# Mutating a minibinder against a DUF2867 protein

The target is a DUF2867 domain-containing protein from Nocardioidaceae.

Target sequence: MRNRFAFARVAAVPVPATPLLQDALPRVDWSDAYAVPRPVGSSSDPQDWADAVFHAPPVWVGALLLARESLVRLVGIDRAGSGAFDPVARTDDEVLLGIDQSHLDFRASVLCEPDRVVVSTVVHVHNRRGRAYSALVRRIHPAVVRAMMRRAAARVPTGGTPTAH

Starting minibinder sequence: DEEEMTEEERRKGRKYIRMALRIMKPVYKFKSKKYKKEGNPEKLAKLKRKYKKYKKMILKILKFFQ

Modelled complex:
């Protein structure tokens, strides 16, 4: 059964000039950002949004990530760390997540503005293999991020509703 | 229902997975020649098992997107 209520419009926007993003990586080889309007009454806690975006992706997104991981392992790119993203830093309205890899490092930012949430990606590429890997990932990245943000907007806690359930 | 793909997402997903398959074969061939030249049968056997395993998995994922 299709869920058509997840039609929140996700738009490409400039990467915000926040202190967390400016200090996210020593060099940025590639970046983008997407914004989704905040649903009425939705949480203003950037961690709630980061959880909604990254911890419960659509099944088809998970399948694409699994395909990527299979290719990465065949190529011989070592994955260090705890998997998807580790917490790096936060402020009252922004969280920064990241992962360091042998061929590239990347950070994701979730910024809660009054009317919208912005998810930014910044990447530092270490070598030619990382450049090739990044080029492959970038072909699907916009669709993946947009889908994750649409799902998050449908699932994020509301500010006045208890979350103990 | 929240897991449903749009037609555009489905198409882009198929394209991405096919690209991954197109990359896997020459990577396997390159590494296979490298390990044969190095005289490393253990690495060659491991590479062959990985290639077969991951190719089978990715083909299964491709069917999900069709």
């Amino acid at each position: 059964m299709r869920n058509r209520f997840a039609f929140a419009r996700v738009a490409a926007v400039p990467v915000p000039a926040t202190p967390l993003l400016q200090d996210a990586l020593p060099r940025v080889d590639w970046s983008d950002a997407y914004a989704v309007p905040r649903p009425v009454g939705s949480s203003s806690d950037p961690q709630d949004w980061a959880d909604a975006v990254f911890h419960a992706p659509p099944v088809w997104v998970g399948a694409l990530l699994l395909a990527r991981e299979s290719l990465v392992r065949l190529v011989g790119i070592d994955r260090a760390g705890s998997g998807a993203f580790d917490p790096v830093a936060r402020t009252d309205d922004e969280v920064l997540l990241g992962i360091d890899q042998s061929h590239l490092d990347f950070r994701a930012s979730v910024l809660c503005e009054p009317d919208r949430v912005v998810v930014s990606t910044v990447v530092h590429v270490h070598n030619r293999r990382g450049r090739a890997y990044s080029a492959l990932v970038r072909r699907i990245h916009p669709a993946v991020v947009r889908a994750m943000m649409r799902r998050a907007a449908a699932r994020v806690p509301t500010g006045g509703t208890p979350t103990a359930h | 229902d929240e897991e449903e793909m749009t037609e555009e997402e489905r198409r882009k997903g198929r394209k991405y997975i096919r690209m991954a398959l197109r990359i896997m074969k020459p990577v396997y061939k390159f590494k296979s020649k490298k390990y044969k030249k190095e005289g490393n049968p253990e690495k060659l056997a491991k590479l062959k098992r990985k290639y077969k395993k991951y190719k089978k998995m990715i083909l299964k994922i491709l069917k999900f997107f069709q």

Every structure and every verdict on binding here is a computed prediction, not a measurement.

## The surface around target Trp60, Leu64 and Ala67

The first mutant, p.Asp1His/p.Phe65Trp, is compared with the starting design, which is the reference until a mutant outranks it. Binder Asp1, in the N-terminal loop, has no lasting target contact, while Phe65, in helix 2, rests against target Trp60 and Leu64. The mutant ranks about the same and is not kept. His1 remains free and Trp65 has the same partners as before, suggesting that this site tolerates a larger aromatic ring.

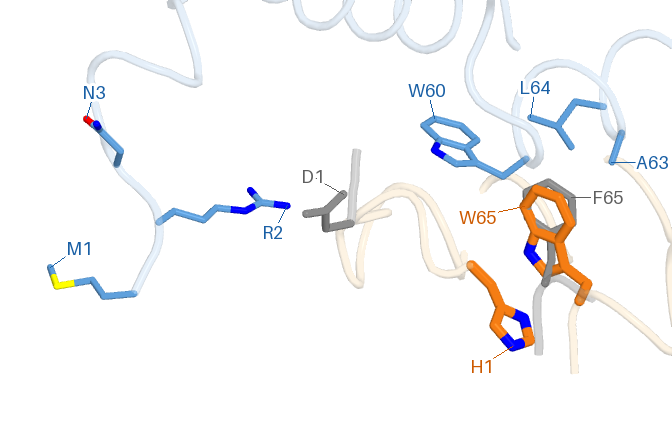
The mutations p.Asp1His/p.Phe65Trp, with old side chains in gray, new ones in orange, and target residues including Met1, Trp60 and Leu64 in blue. Here and below, any dashes link polar atoms that lie close in one sampled model; the discussion ignores those that don't recur across predictions.

Next, p.Ile58Leu/p.Phe65Gly alters binder helix 2, where Ile58 lies against target Ala67 and Ser70 and Phe65 covers target Trp60 and Leu64. This pair ranks worse. Leu58 retains only target Ala67, Gly65 hardly reaches target Trp60, and the binder shifts position. Glycine offers no side chain to bury and tends to destabilize helices, making it a likely, though unproven, cause.

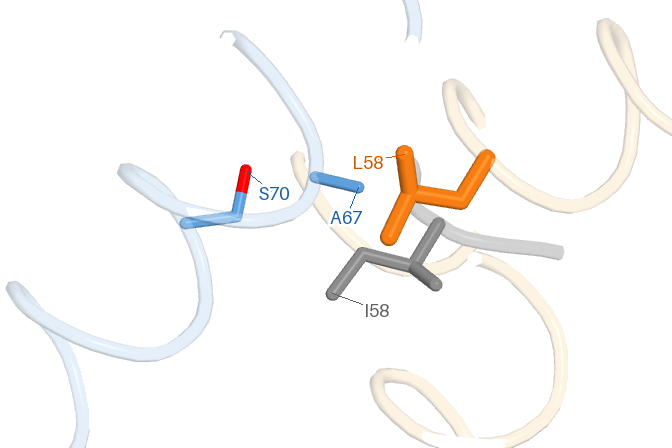
The mutation p.Ile58Leu beside target Ala67 and Ser70.

In p.Glu2Ala/p.Tyr16Ile, the binder exchanges a loop glutamate that pairs with target Arg155 and a helix 1 tyrosine that leans on target Leu136 and Ile140. The change is expected to hurt. Ala2 forms no salt bridge, and Ile16 meets target Leu64 and Ile140 but not Leu136. Isoleucine may lack the reach of an aromatic ring, though either mutation could contribute.

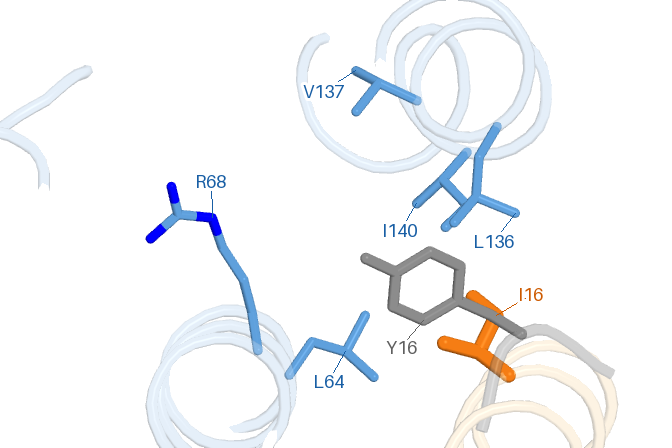
The mutation p.Tyr16Ile with target Leu64, Leu136 and Ile140.

The mutant p.Ala20Arg/p.Lys50Ala changes two lightly engaged binder residues: Ala20 in helix 1 grazes target Leu71, and Lys50 in helix 2 grazes target Arg73 and Leu74. It ranks far worse. The binder can no longer be placed reliably, so there are no new contacts to read. One plausible explanation is that arginine forces a long, charged side chain into a largely nonpolar spot near target Arg68.

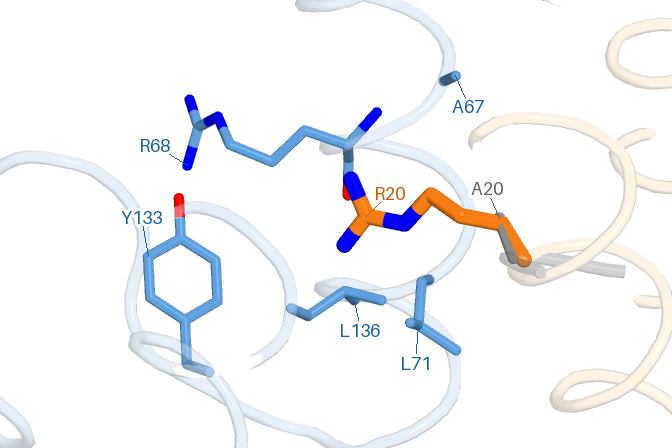
The mutation p.Ala20Arg among target Ala67, Arg68, Leu71 and Leu136.

## Target Arg150, Arg155 and the Ser70 flank

With p.Glu9Lys/p.Met19Ile, both mutations fall in binder helix 1. Glu9 lies against target Trp60 and forms a salt bridge with target Arg150, while Met19 contacts target Leu136 and Arg139. The result ranks worse than the reference. Ile19 keeps the methionine's partners and Lys9 still touches target Trp60, but its positive charge now sits near target Arg150. Repulsion is the likely cost, even though binder Glu2 and Glu3 find new salt bridges.

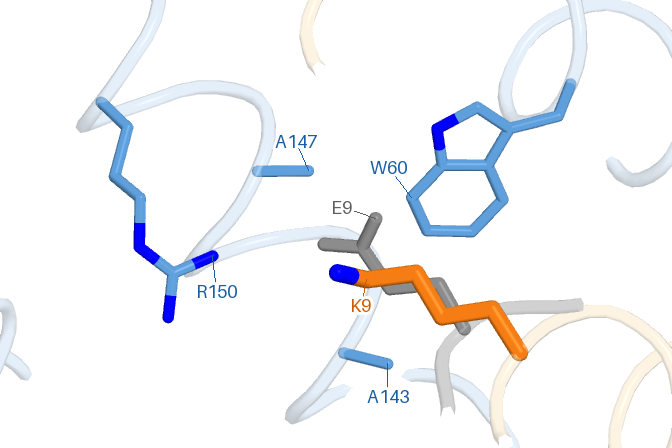
The mutation p.Glu9Lys near target Trp60 and Arg150.

The pair p.Glu2Met/p.Tyr54Ile replaces the binder's partner for target Arg155 and a helix 2 ring lying on target Ser70 and Arg73. The ranking is essentially unchanged, and the reference stays. Met2 has no stable contact, and Ile54 touches only target Ser70. Neither the Glu2 salt bridge nor the contact with target Arg73 therefore seems essential, perhaps because water competes well for such polar partners.

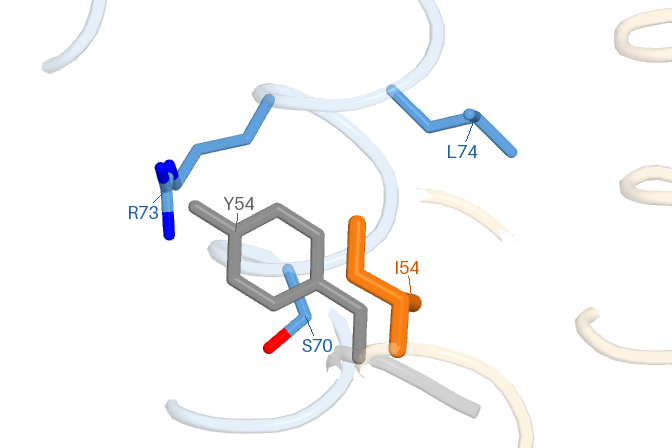
The mutation p.Tyr54Ile alongside target Ser70, Arg73 and Leu74.

In p.Glu4Gln/p.Glu9Arg, the binder's loop residue Glu4, which only brushes target Trp60, changes along with Glu9, the partner of target Trp60 and Arg150. Together they are expected to hurt. Gln4 makes no lasting contact, and Arg9 stays on target Trp60 without the salt bridge. Both positive replacements at position 9 accompany a decline, suggesting that its negative charge matters.

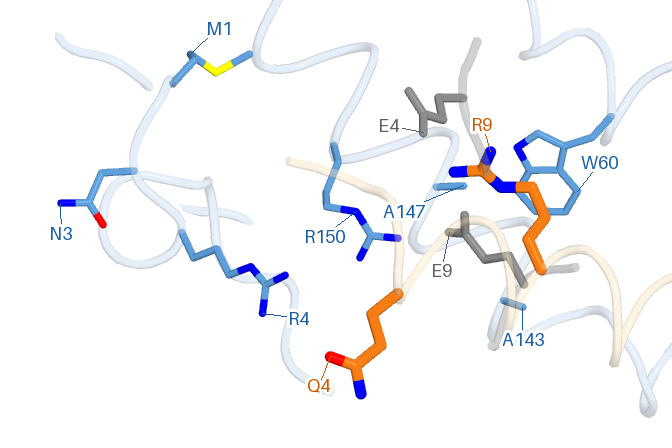
The mutations p.Glu4Gln/p.Glu9Arg with target Arg4, Trp60 and Arg150.

The mutant p.Asp1Trp/p.Met57Tyr puts aromatic rings in place of the binder's unengaged Asp1 and its helix 2 Met57, which touches target Leu66. It ranks worse. Trp1 finds no steady partner, while Tyr57 leaves target Leu66 and only skims target Ser70. A flexible methionine may follow this surface more easily than a rigid ring.

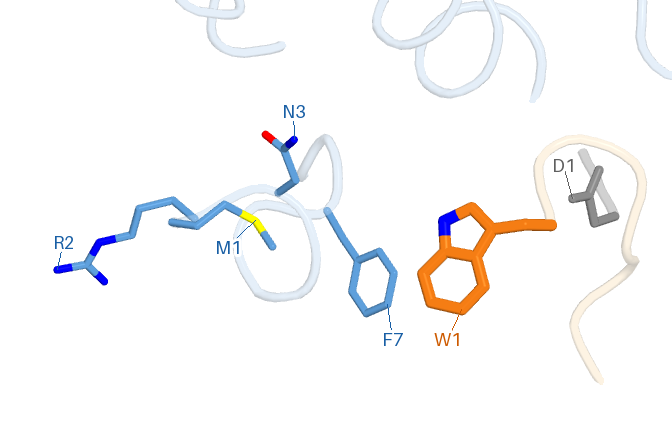
The mutation p.Asp1Trp with target Met1, Arg2, Asn3 and Phe7.

## The nonpolar stretch from target Val59 to Val75

Binder Met5, in the loop, rests on target Trp60, and binder Tyr51, in helix 2, on target Leu74. Changing them with p.Met5Phe/p.Tyr51Val gives a mutant that ranks worse. Both new residues keep those partners, while contacts elsewhere are gained and lost, including the loss of binder Met57 against target Leu66. The contacts offer no clear explanation.

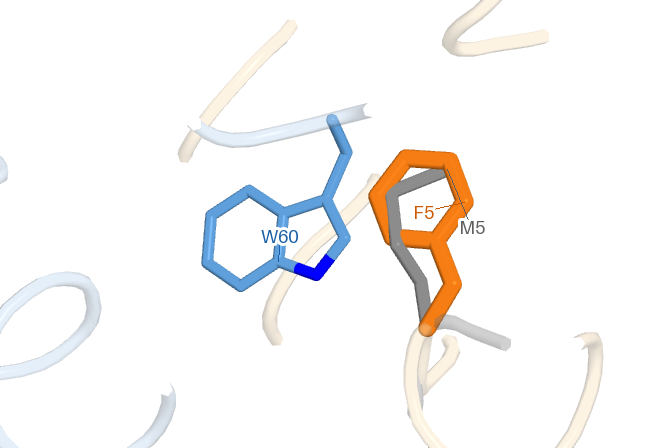
The mutation p.Met5Phe next to target Trp60.

Then comes p.Glu2Arg/p.Ile23Tyr. In the reference, binder Glu2 pairs with target Arg155, and Ile23, in helix 1, nestles against target Leu71 and Leu136. These mutations are expected to hurt. Arg2 has no stable partner, and Tyr23 loses target Leu71 and scarcely meets target Leu136. Since losing Glu2 is tolerated in an earlier mutant, a poorly fitting tyrosine is the likelier cause, though the charge reversal may add to it.

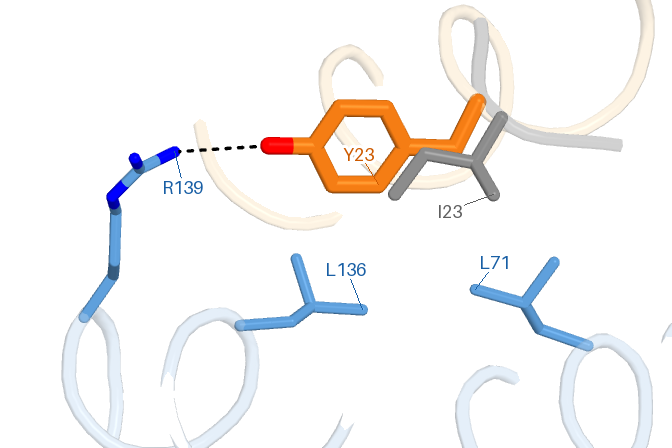
The mutation p.Ile23Tyr with target Leu71, Leu136 and Arg139.

The mutations p.Gly13Val/p.Ile17Leu sit a turn apart in binder helix 1, where Gly13 just reaches target Leu64 and Ile140 and Ile17 presses on target Leu64. This mutant ranks far worse, and no trustworthy arrangement of the complex emerges. Glycine may allow a close approach that a branched valine blocks, although the leucine cannot be ruled out. A residue with little contact can still matter for the room it leaves.

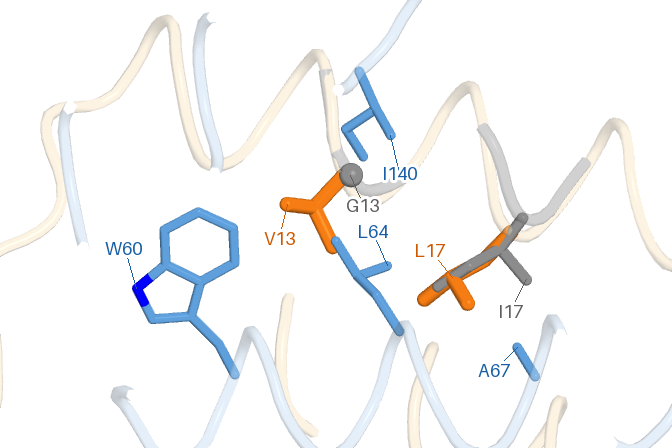
The mutations p.Gly13Val/p.Ile17Leu with target Trp60, Leu64, Ala67 and Ile140.

In p.Met5Trp/p.Ile58Trp, tryptophans replace binder Met5, which touches target Trp60, and binder Ile58, which touches target Ala67 and Ser70. The pair is expected to hurt greatly. Again the binder has no dependable placement. The space facing target Ala67 is probably too tight for an indole ring, but bulk at position 5 could also interfere.

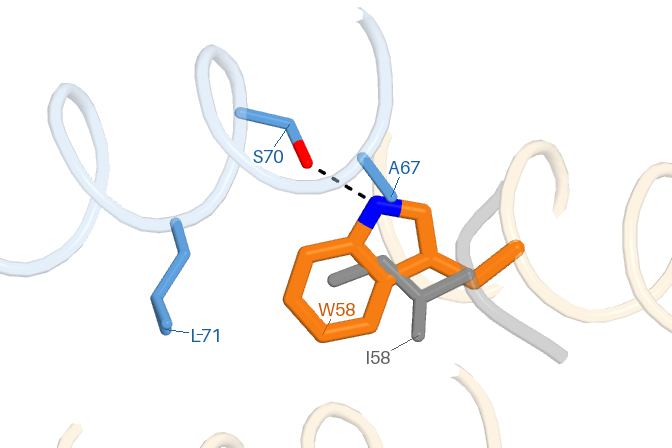
The mutation p.Ile58Trp beside target Ala67, Ser70 and Leu71.

Both ends of the binder change in p.Glu3Met/p.Phe65Ile: loop residue Glu3 touches target Val59, and Phe65 sits on target Trp60 and Leu64. The mutant ranks worse. Met3 contacts target Pro58 as well as Val59, but Ile65 loses target Trp60 and only grazes target Leu64. Taken with the tryptophan and glycine variants, this suggests that position 65 needs a broad aromatic side chain.

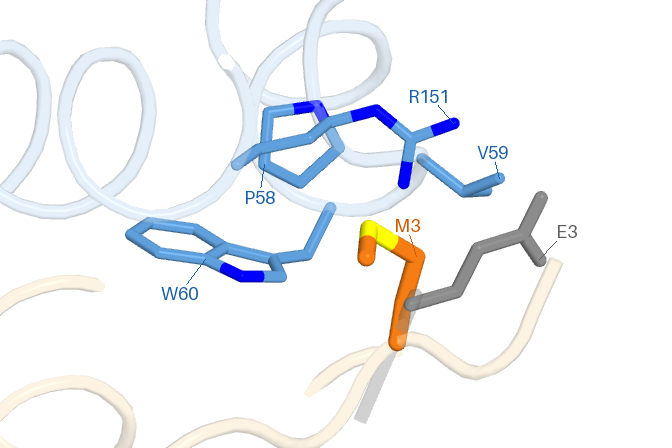
The mutation p.Glu3Met near target Pro58, Val59, Trp60 and Arg151.

The mutant p.Val27Gly/p.Leu47Phe involves binder Val27, which rests on target Leu74 and Val75 from helix 1, and Leu47, which brushes target Leu74 from helix 2. It is expected to hurt. Phe47 settles against target Leu74, but Gly27 loses its contacts, and binder Lys31 loses its hydrogen bonds to the backbone of target Leu74 and Val75. The valine may both bury nonpolar surface and hold that lysine in position.

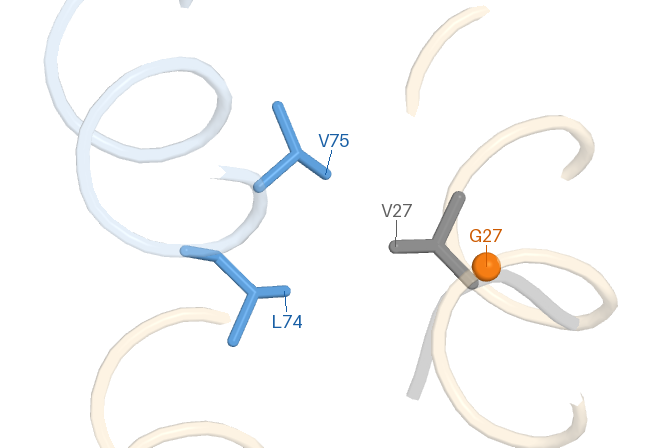
The mutation p.Val27Gly opposite target Leu74 and Val75.

With p.Asp1Gln/p.Lys31Tyr, the binder's free Asp1 changes together with that helix 1 lysine, which leans on target Val75 besides making its hydrogen bonds. A worse ranking follows. Gln1 stays unengaged, and Tyr31 keeps both the packing and the hydrogen bond with target Val75 but not the bond to target Leu74. Lysine's ammonium group can serve several backbone carbonyls at once, which may suit this helix end better than a hydroxyl.

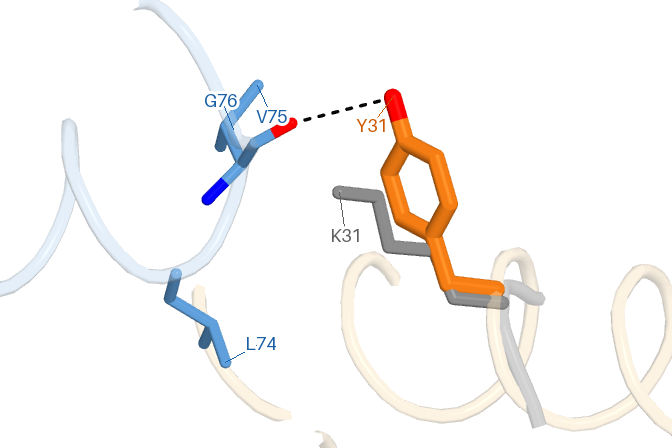
The mutation p.Lys31Tyr with target Leu74, Val75 and Gly76.

## Target Arg151 and the region around Leu136

Still working from the starting design, p.Glu3Asp/p.Tyr16Trp shortens the binder loop residue touching target Val59 and enlarges the ring lying on target Leu136 and Ile140. The mutant ranks better and becomes the reference. Asp3 forms salt bridges with target Arg151 and Arg155, and binder Glu2 gains contact with target Arg151 and Ala154. Trp16 keeps the tyrosine's partners, reaches target Arg68 and hydrogen-bonds to the backbone of target Leu136. An indole combines a wide face with an NH donor, which plausibly suits this site, but the charge pairing may also help.

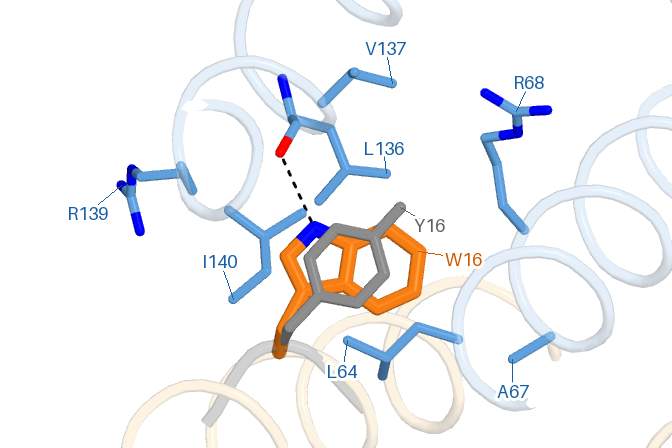
The mutation p.Tyr16Trp among target Leu64, Arg68, Leu136 and Ile140.

On this new reference, p.Asp3Glu/p.Phe64Tyr reverts the binder aspartate paired with target Arg151 and Arg155 and adds a hydroxyl to a helix 2 ring resting on target Trp60. It ranks about level and is not carried forward. Glu3 touches target Arg151 without either salt bridge, and Tyr64 stays on target Trp60. This hints that Trp16 supplies more of the preceding gain, although the accompanying mutation at position 64 prevents a clean test.

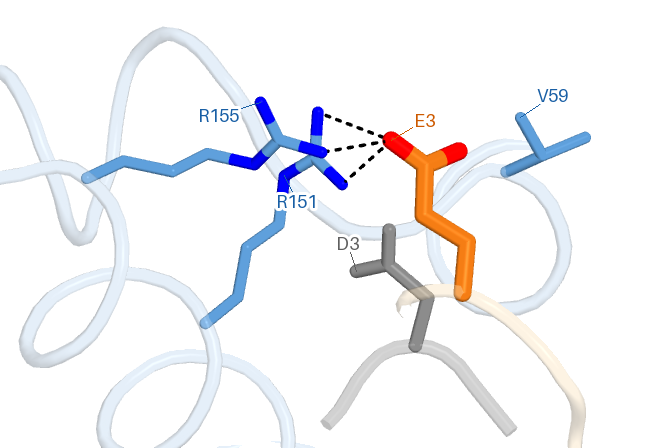
The mutation p.Asp3Glu with target Val59, Arg151 and Arg155.

In p.Ala20Ile/p.Ile58Val, binder Ala20, which only skims target Leu71, grows, while Ile58, against target Ala67 and Ser70, shrinks. The combination is expected to help, and it becomes the reference. Ile20 contacts target Ala67, Leu71 and Leu136, binder Ile23 gives up target Leu136, and Val58 keeps only target Ala67. Isoleucine probably fills a nonpolar hollow that is ill suited to arginine, and the smaller valine may make room for it. Their separate effects are unknown.

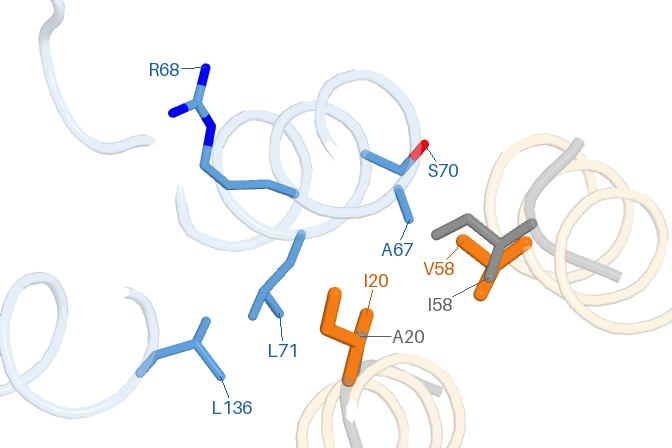
The mutations p.Ala20Ile/p.Ile58Val with target Ala67, Ser70, Leu71 and Leu136.

## The whole interface

The best design overall carries p.Glu3Asp/p.Tyr16Trp/p.Ala20Ile/p.Ile58Val. It ranks far better than the start, and its interface is predicted with confidence.

Final sequence: DEDEMTEEERRKGRKWIRMILRIMKPVYKFKSKKYKKEGNPEKLAKLKRKYKKYKKMVLKILKFFQ

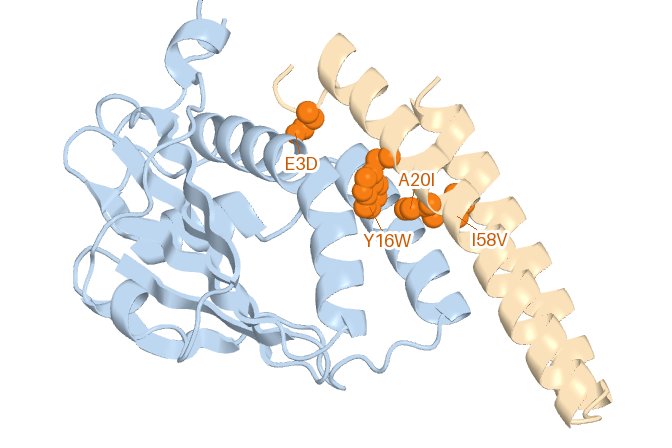
The final complex, with the target in pale blue, the binder in pale orange and the side chains that differ from the start as orange spheres.

The predictions favor a binder that covers the target's nonpolar surface from Trp60 to Val75, together with target Leu136 and Ile140. On binder helix 1, that means tryptophan at 16 and branched nonpolar residues at 17, 20, 23 and 27. On helix 2, it means a flexible methionine at 57, compact aliphatic residues at 58 and 61, and aromatic rings at 64 and 65 against target Trp60.

Around this core, they favor an acidic residue at binder position 9 for target Arg150 and a lysine at 31 for the backbone of target Leu74 and Val75. Binder Asp3 pairs with target Arg151, but the loop's salt bridges appear less important.

The changes to avoid in the binder are positive charge at 9 or 20, added bulk at 13, large rings at 23, 57 or 58, and small side chains at 16 or 65 or glycine at 27. Because the mutations come in pairs, each of these single-position preferences remains an inference.